Shaping a nanobody against a Brochothrix UPF0178 protein

How does a binder cover greasy side chains while satisfying the charged and polar groups beside them? This site on the UPF0178 protein BTBSAS_180034 from Brochothrix mixes both kinds across helices and loops. All structures and outcomes here are computed, not measured.

Target sequence: MFNGRSYPAVTDVIVDADACPVKEEVAEIAANFNIPVVYVASYNHFSINRSGNWVYVDTMKEAADMKIVNLAKRTTLVITQDIGLASLLLAKAALVINQYGVIYDENTIDGSLERRYLAAKQRRQGVHSKGPKAFTFENRLDFKKRFVSYLETME

Starting nanobody: QVQLVETGGGLVQPGGSLRLSCTASGFSISLRLMNWVRQAPGKGLEWLSGITGFLDFTYYADSVKGRFTISRDNAKNTLYLQMNSLQPDDTAVYFCARAGPPFLGFEFHYWGQGTQVTVSS

In silico complex, binder last:
Amino acid sequence: MFNGRSYPAVTDVIVDADACPVKEEVAEIAANFNIPVVYVASYNHFSINRSGNWVYVDTMKEAADMKIVNLAKRTTLVITQDIGLASLLLAKAALVINQYGVIYDENTIDGSLERRYLAAKQRRQGVHSKGPKAFTFENRLDFKKRFVSYLETME
Amino acid sequence: QVQLVETGGGLVQPGGSLRLSCTASGFSISLRLMNWVRQAPGKGLEWLSGITGFLDFTYYADSVKGRFTISRDNAKNTLYLQMNSLQPDDTAVYFCARAGPPFLGFEFHYWGQGTQVTVSS
């Protein structure tokens, strides 16, 4: 009997592509494992220079979120920066990870929501916190390392 | 069937070096995340290092970064851990493991029997 946790086989990857900095890395790595990738974006971010399988949705708020939730299966790995979307996906997808390759779980989501609340409160008071750090080469490398590791642990 | 066999442990003086080997059978280490883990006397398991099959990404725990080096020889299906600047608190049984993701918890699917490393004057 195995004494380790079994991860479900990942059959597809969905990328919440609006503002995702690792789209190319996802495509390259997933191709090595023969896993299809779908990029979901709003029409506000349409570009004819993009390669890959793209699904565009209306510009209404949450249109991309709802499309991703509808497409996700128990064997889907979803990549998103959106904590609200990630919360909705915890029960549906095999894994939900952010742009750094970090897995969302109930604990990390609760902490992230608190930080969003505090940042919004500070903005209303005219206090501006430092914005998100720029996405560095080291961040990109960390994502690649983690993403490969997840795909190599599948049964 | 999957087997992992560690060798290369022994007694070494502080500041010394050892190279551990882990020979795998039943699967190719070139296709899997492979890890080194240790258990000191009376302590829990401590993850030390990992290497991916694709792109050879390496990972190190802060406690061993700069002193230990993970590598592999795909032709021999063998994983290595080069350990330098050994100190008494490195005394432990060392295991190689085929593992799940190390970043949110260690779920190691297959283990070797371990090799003892003792660092003492």
């Amino acid at each position: 009997m195995f004494n380790g946790r079994s991860y479900p086989a990942v059959t597809d990857v969905i990328v919440d592509a609006d503002a995702c900095p690792v789209k190319e890395e996802v495509a390259e790595i997933a191709a090595n494992f023969n896993i299809p990738v779908v990029y979901v974006a709003s029409y506000n971010h349409f570009s004819i220079n993009r390669s890959g399988n793209w699904v565009y949705v209306d510009t209404m708020k949450e249109a991309a979120d709802m499309k991703i939730v509808n497409l996700a299966k128990r064997t889907t790995l979803v990549i998103t920066q959106d904590i609200g979307l990630a919360s909705l996906l915890l029960a549906k997808a095999a894994l939900v990870i952010n742009q750094y390759g970090v897995i969302y779980d109930e604990n990390t989501i609760d902490g992230s929501l608190e930080r969003r609340y505090l940042a919004a409160k500070q903005r209303r008071q005219g206090v501006h916190s430092k914005g998100p750090k720029a996405f560095t080469f080291e961040n990109r490398l960390d994502f690649k390392k983690r993403f490969v590791s997840y795909l190599e642990t599948m049964e | 069937q999957v087997q992992l066999v560690e060798t290369g442990g022994g007694l070494v003086q502080p500041g010394g070096s050892l190279r551990l080997s882990c020979t795998a059978s039943g699967f190719s280490i070139s296709l899997r995340l492979m890890n080194w883990v240790r258990q000191a006397p009376g302590k829990g398991l401590e993850w030390l290092s990992g290497i991916t099959g694709f792109l050879d990404f390496t990972y190190y725990a802060d406690s061993v970064k700069g002193r230990f080096t993970i590598s592999r020889d795909n032709a021999k299906n063998t994983l290595y851990l080069q350990m330098n600047s050994l100190q008494p608190d490195d005394t432990a049984v060392y295991f190689c493991a085929r593992a799940g993701p190390p970043f949110l918890g260690f779920e190691f699917h297959y283990w070797g029997q371990g090799t003892q490393v003792t660092v003492s004057s």

Numbering is sequential along each chain, without an antibody scheme. Initially, the binder's CDR2 loop lies against the target's helices, CDR1 hydrogen-bonds to target Glu152 and Met154, and CDR3 meets target Tyr7, Ile103 and Tyr150. Each round compares a variant with the working design, the best so far.

Round 1. Is predicted binding preserved, improved or reduced with histidine in place of Phe54 and threonine in place of Leu104?

Prediction: Reduced. Phe54 in CDR2 rests against target Ile29, Asn32, Phe33 and Val148, while Leu104 in CDR3 meets target Ile103. More polar replacements may suit these largely greasy partners poorly, but the variant has no reliable placement, and neither change can be blamed alone.

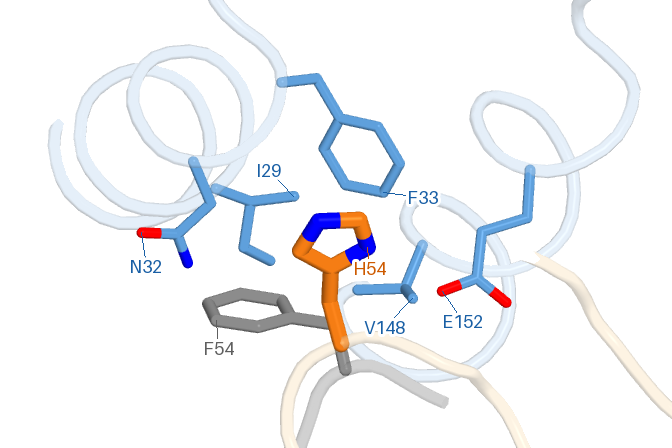
Histidine (orange) in place of Phe54 (gray), with target Ile29, Asn32, Phe33, Val148 and Glu152 in blue. Dashes in these pictures mark polar contacts in a single prediction; the text follows the consensus of the predictions, so the two can differ.

Round 2. Is the variant with isoleucine in place of Leu33 expected to keep, gain or lose binding?

Prediction: Likely to lose binding. This CDR1 leucine hydrogen-bonds to target Glu152 through its backbone. Isoleucine branches closer to the backbone and might disturb that geometry, though its own contacts are uncertain. Leucine stays.

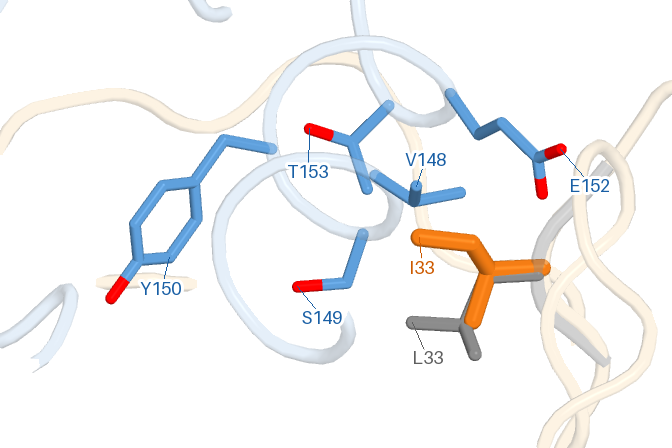
Isoleucine in place of Leu33, overlaid on the earlier pose near target Ser149, Glu152 and Thr153.

Round 3. What is the predicted effect on binding of tyrosine in place of Phe57?

Prediction: Negative. Phe57 in CDR2 lies against target Leu141, Lys144, Lys145 and Val148. Lysine's long carbon stem can form part of a greasy surface, where tyrosine's added hydroxyl may be costly to bury. No dependable model of the variant confirms this, and phenylalanine stays.

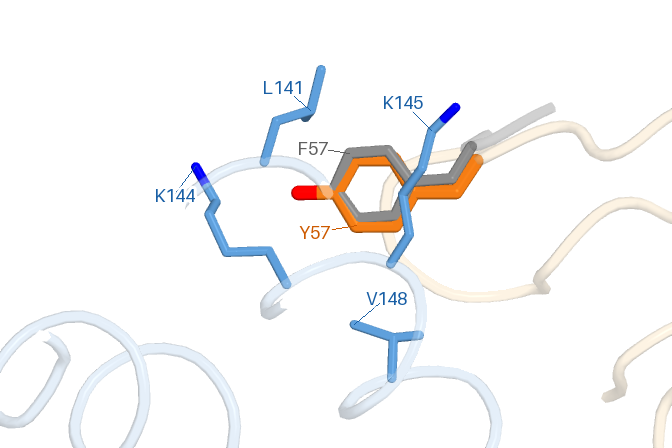
Tyrosine in place of Phe57, with target Leu141, Lys144, Lys145 and Val148.

Round 4. At a best estimate, does glutamine in place of Gly100 strengthen, weaken or preserve binding?

Prediction: Weakens, by this estimate. Gly100 in CDR3 only grazes target Thr153, and the variant cannot be placed with confidence. The contacts do not explain the decline.

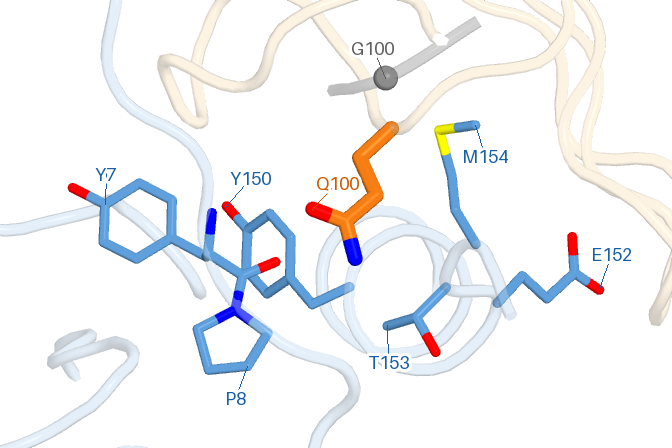
Glutamine in place of Gly100, with target Tyr7, Tyr150, Thr153 and Met154.

Round 5. Should I expect arginine in place of Leu33 and isoleucine in place of Phe54 to boost binding?

Prediction: No, expect a decline. Both original residues make backbone hydrogen bonds to target Glu152. The pair adds charge in CDR1 and removes a ring from CDR2, but with no trustworthy pose, the cause remains open.

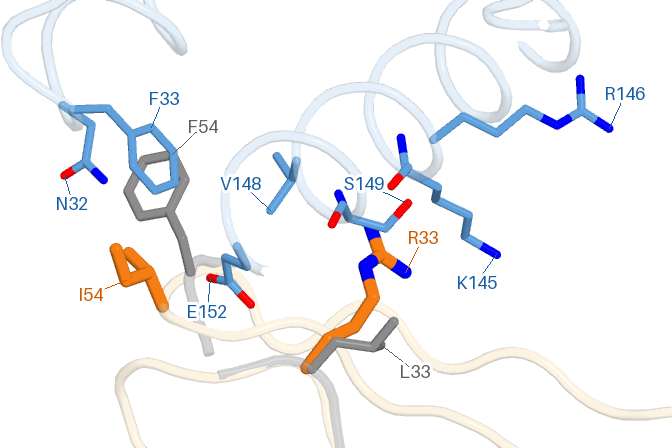
Arginine in place of Leu33 and isoleucine in place of Phe54, overlaid on the earlier pose near target Phe33, Val148 and Glu152.

Round 6. Is modelled binding preserved, improved or reduced with methionine in place of Phe54 and leucine in place of Phe57?

Prediction: Reduced. Both CDR2 rings lean on the target's helices and share target Val148. Their replacements are also hydrophobic, so greasiness alone seems insufficient, although how they sit is unresolved. The starting sequence remains the working design.

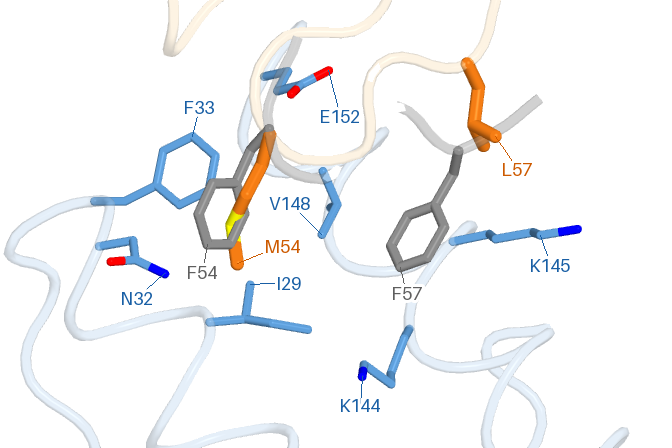
Methionine in place of Phe54 and leucine in place of Phe57, with target Ile29, Phe33, Lys145 and Val148.

Round 7. Would glycine in place of Pro101 be expected to keep, gain or lose binding?

Prediction: Likely to gain binding. Proline's contact with target Tyr7 disappears, and glycine makes no lasting contact itself. However, the binder shifts: its Phe103 reaches target Ser149, Leu104 reaches target Leu95, and Phe108 reaches target Phe2. Removing proline's rigid ring plausibly lets CDR3 settle better. Gly101 enters the working design.

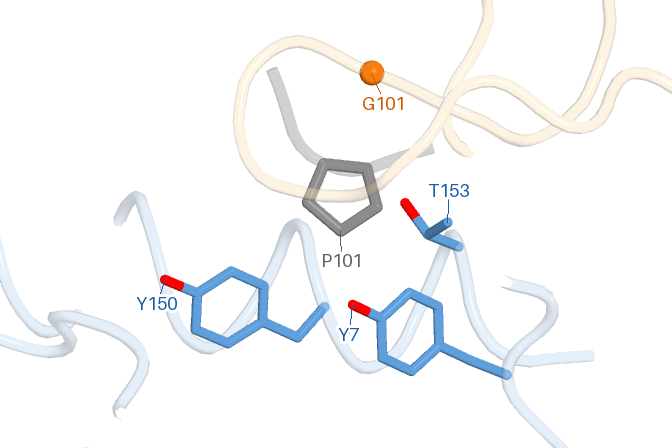
Glycine in place of Pro101, with target Tyr7, Tyr150 and Thr153.

Round 8. What is the computed effect on binding of tyrosine in place of Phe54 and glutamine in place of Phe57?

Prediction: Strongly negative. Both changes put polar groups where phenylalanines cover the helical patch around target Val148. Poorer hydrophobic packing is a reasonable inference, though no convincing pose emerges and the effects cannot be separated. Neither change is kept.

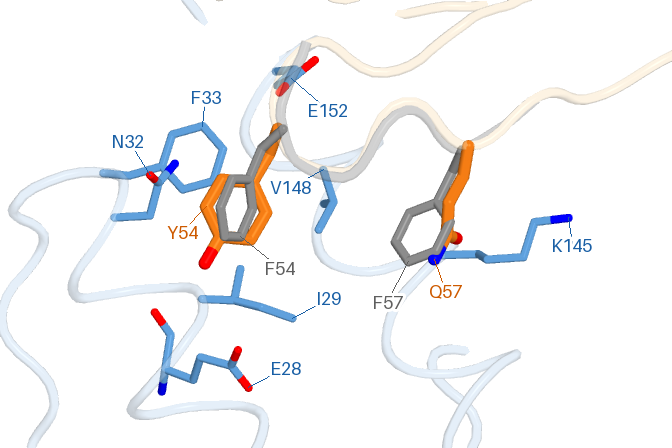
Tyrosine in place of Phe54 and glutamine in place of Phe57, overlaid on the earlier pose near target Ile29, Phe33, Lys145 and Val148.

Round 9. Is lysine in place of Arg32 estimated to strengthen, weaken or preserve binding?

Prediction: Preserves it, by this estimate. The CDR1 arginine brushes target Glu152; lysine keeps the positive charge and lightly touches both Glu152 and Glu155. Elsewhere, binder Glu107 meets target Arg5, while binder Leu104 leaves target Ile103. The working design is unchanged.

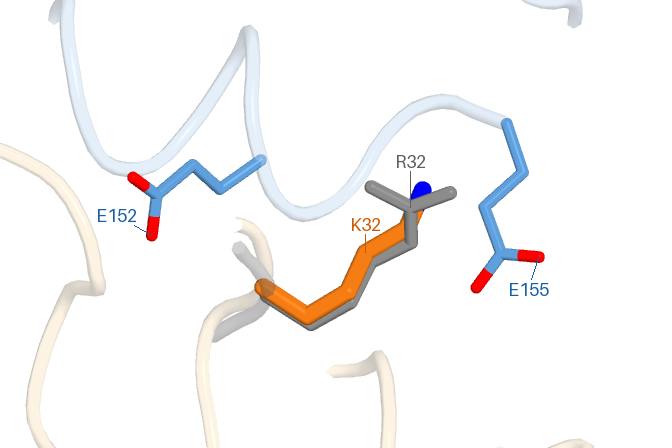
Lysine in place of Arg32, with target Glu152 and Glu155.

Round 10. Should I expect a boost in binding from arginine in place of Gly100?

Prediction: No, expect about the same. Where glycine skims target Thr153, arginine rests against target Glu155, but binder Leu104 loses target Ile103, perhaps offsetting that contact. A large side chain can apparently fit here, at least beside Gly101. Gly100 stays.

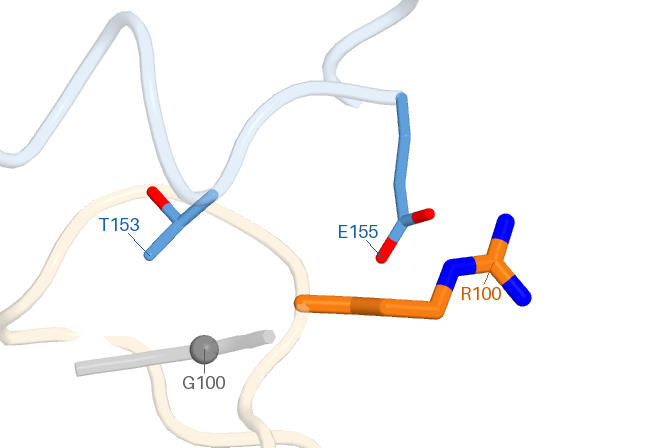
Arginine in place of Gly100, with target Thr153 and Glu155.

Round 11. Is predicted binding preserved, improved or reduced with lysine in place of Arg32 and valine in place of Phe54?

Prediction: Improved. Lys32 forms a salt bridge with target Glu155. The smaller Val54 gives up target Ile29 but retains Asn32, Phe33, Val148 and its backbone bond to Glu152. As the pose shifts, binder Leu31 meets target Phe33, and target Thr153 gains packing from binder Leu33 and a backbone bond with Gly101. Binder Thr52 leaves target Ser149, and Thr58 and Tyr59 lose hydrogen bonds to target Lys145.

Since lysine alone is neutral, valine seems to matter, by itself or in partnership, perhaps by letting CDR1 approach more closely. Both changes carry forward.

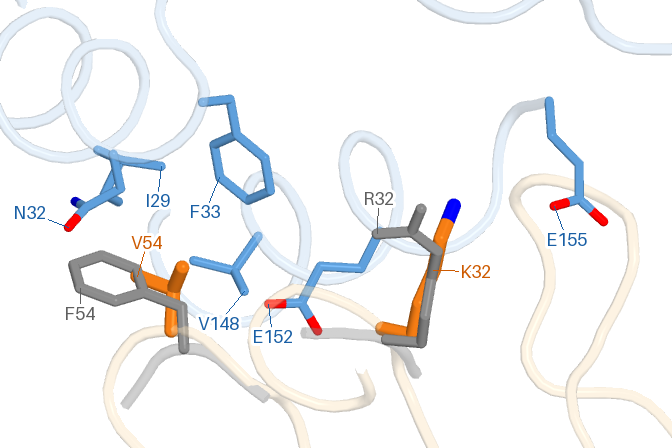
Lysine in place of Arg32 and valine in place of Phe54, with target Asn32, Phe33, Val148, Glu152 and Glu155.

Round 12. Is a design with tyrosine in place of His109 expected to keep, gain or lose binding?

Prediction: Likely to lose binding. His109 in CDR3 hydrogen-bonds to the backbone of target Met1, whereas tyrosine lies against target Glu155. The binder moves, gaining contacts with target Lys145 and Tyr150 but losing Gly101's bonds to target Thr153 and Pro102's contact with target Tyr7. The exchange appears unfavorable, and histidine stays.

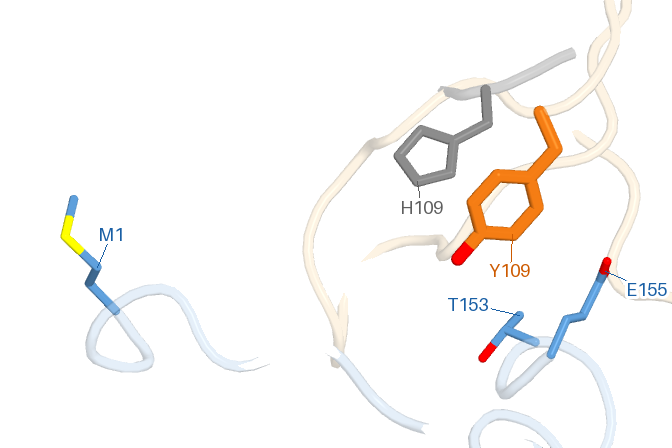
Tyrosine in place of His109, with target Met1, Thr153 and Glu155.

Round 13. Briefly, what is the predicted effect on binding of asparagine in place of Thr52?

Prediction: Strongly negative. Thr52 in CDR2 sits against target Val148. Asparagine is more polar and lacks threonine's methyl group, so it may fit that hydrophobic neighbor badly, though the variant's placement is uncertain. Threonine stays.

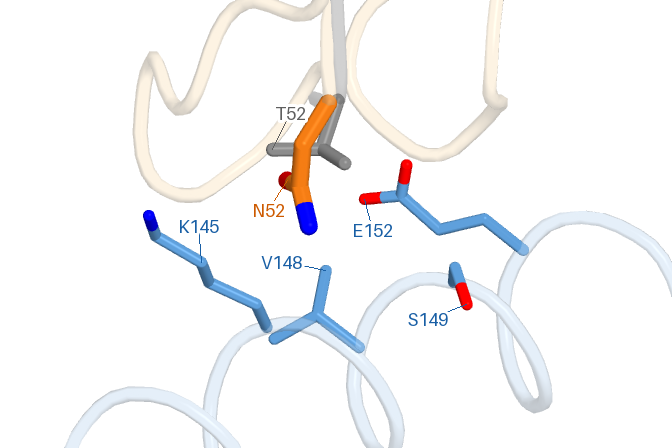
Asparagine in place of Thr52, overlaid on the earlier pose near target Lys145, Val148, Ser149 and Glu152.

Round 14. At a best estimate, does methionine in place of His109 strengthen, weaken or preserve binding?

Prediction: Weakens, by this estimate. Methionine finds no stable partner, and binder Pro102 loses target Ile103. Both replacements for His109 forfeit the hydrogen bond to target Met1, suggesting that it contributes. Histidine again stays.

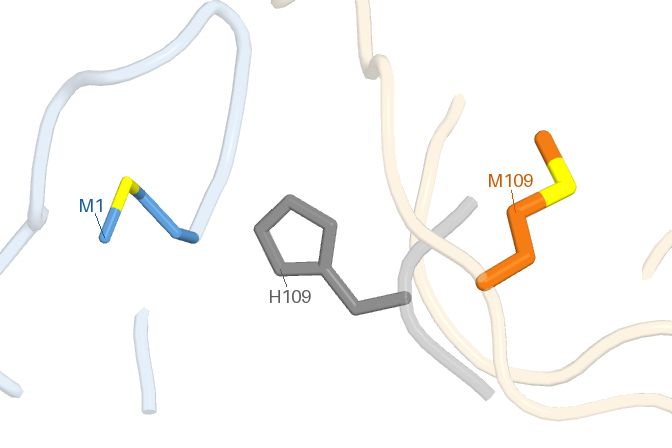
Methionine in place of His109, with target Met1.

Round 15. Should I expect isoleucine in place of Val54 and proline in place of Gly101 to boost binding?

Prediction: No, expect a decline. Isoleucine keeps valine's partners, but proline, which has no backbone NH, loses glycine's hydrogen bonds to target Thr153. The shifted binder gains contacts with target Lys145, Ser149 and Tyr150, while its Leu33 leaves target Thr153 and Pro102 leaves target Tyr7 and Ile103. Round 7 makes proline the likelier cause, though it is not isolated here. Neither change is kept.

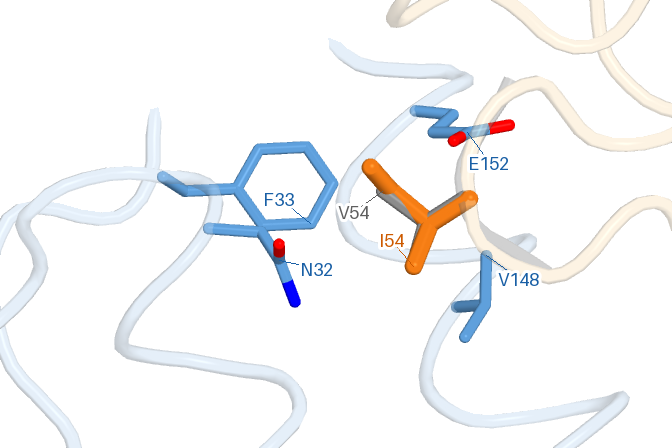
Isoleucine in place of Val54, with target Asn32, Phe33, Val148 and Glu152.

Round 16. Is computed binding preserved, improved or reduced with glycine in place of Ala99?

Prediction: Improved. Either residue at this CDR3 position only grazes target Thr153 and Glu155, so the benefit may come through loop flexibility. In the adjusted pose, binder Tyr59 packs against target Lys145 and bonds to its backbone, and Leu104 reaches target Tyr7. Target Thr153 loses its contact with binder Leu33 and its bonds to Gly101, which therefore seem dispensable. Gly99 joins the working design.

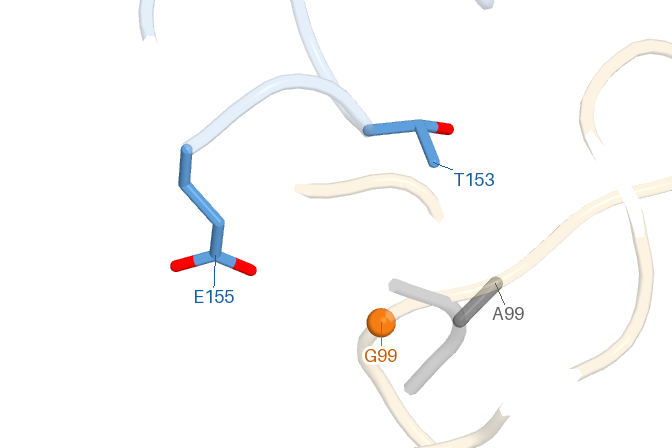
Glycine in place of Ala99, with target Thr153 and Glu155.

Round 17. With leucine in place of Asp56 and aspartate in place of Glu107, is the design expected to keep, gain or lose binding?

Prediction: Likely to gain binding. Position 56 in CDR2 has no persistent target contact before or after, and shortening residue 107 in CDR3 removes its contact with target Gly4. Binder Leu33 gains a backbone-to-backbone hydrogen bond with target Glu152. The changed residues' own contacts do not explain the gain, and neither earns sole credit. Both are kept.

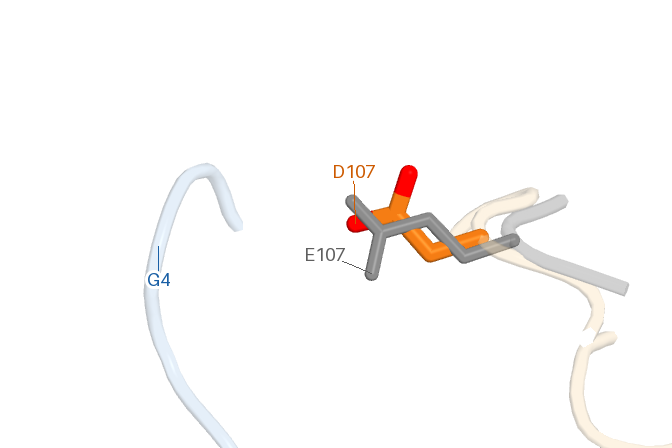
Aspartate in place of Glu107, with target Gly4.

Which design ranks highest overall? It combines Lys32, Val54, Leu56, Gly99, Gly101 and Asp107. Its interface is confidently modelled, and its predicted binding is far better than the start's.

Final sequence: QVQLVETGGGLVQPGGSLRLSCTASGFSISLKLMNWVRQAPGKGLEWLSGITGVLLFTYYADSVKGRFTISRDNAKNTLYLQMNSLQPDDTAVYFCARGGGPFLGFDFHYWGQGTQVTVSS

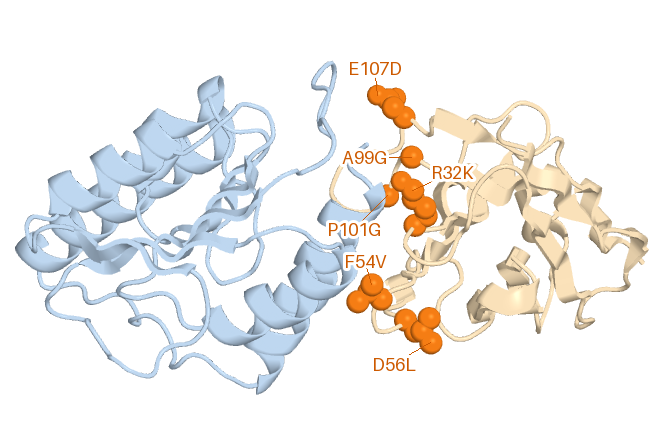
The whole final complex, with the target pale blue, the binder pale orange and side chains that differ from the start as orange spheres.

What does this target want from a binder? Against its helices, the predictions favor a closely fitted CDR2: threonine at 52 on target Val148, compact valine at 54 on target Phe33 (alongside Lys32 in the binder), and phenylalanine at 57 on target Leu141 and the neighboring lysines. The backbones of binder Leu33, Gly53 and Val54 hold target Glu152, while Thr58 and Tyr59 hydrogen-bond to target Lys145. Positive side chains, binder Lys32 and Arg98, pair with target Glu155.

In CDR3, the predictions favor glycines at 99 and 101, histidine at 109, and hydrophobic Phe103 and Leu104 covering the surface around target Tyr150. They disfavor proline at 101, asparagine at 52, isoleucine at 33, tyrosine at 57 and, at least beside Pro101, glutamine at 100. More polar residues at 54 also look unpromising, although that evidence comes only from paired changes.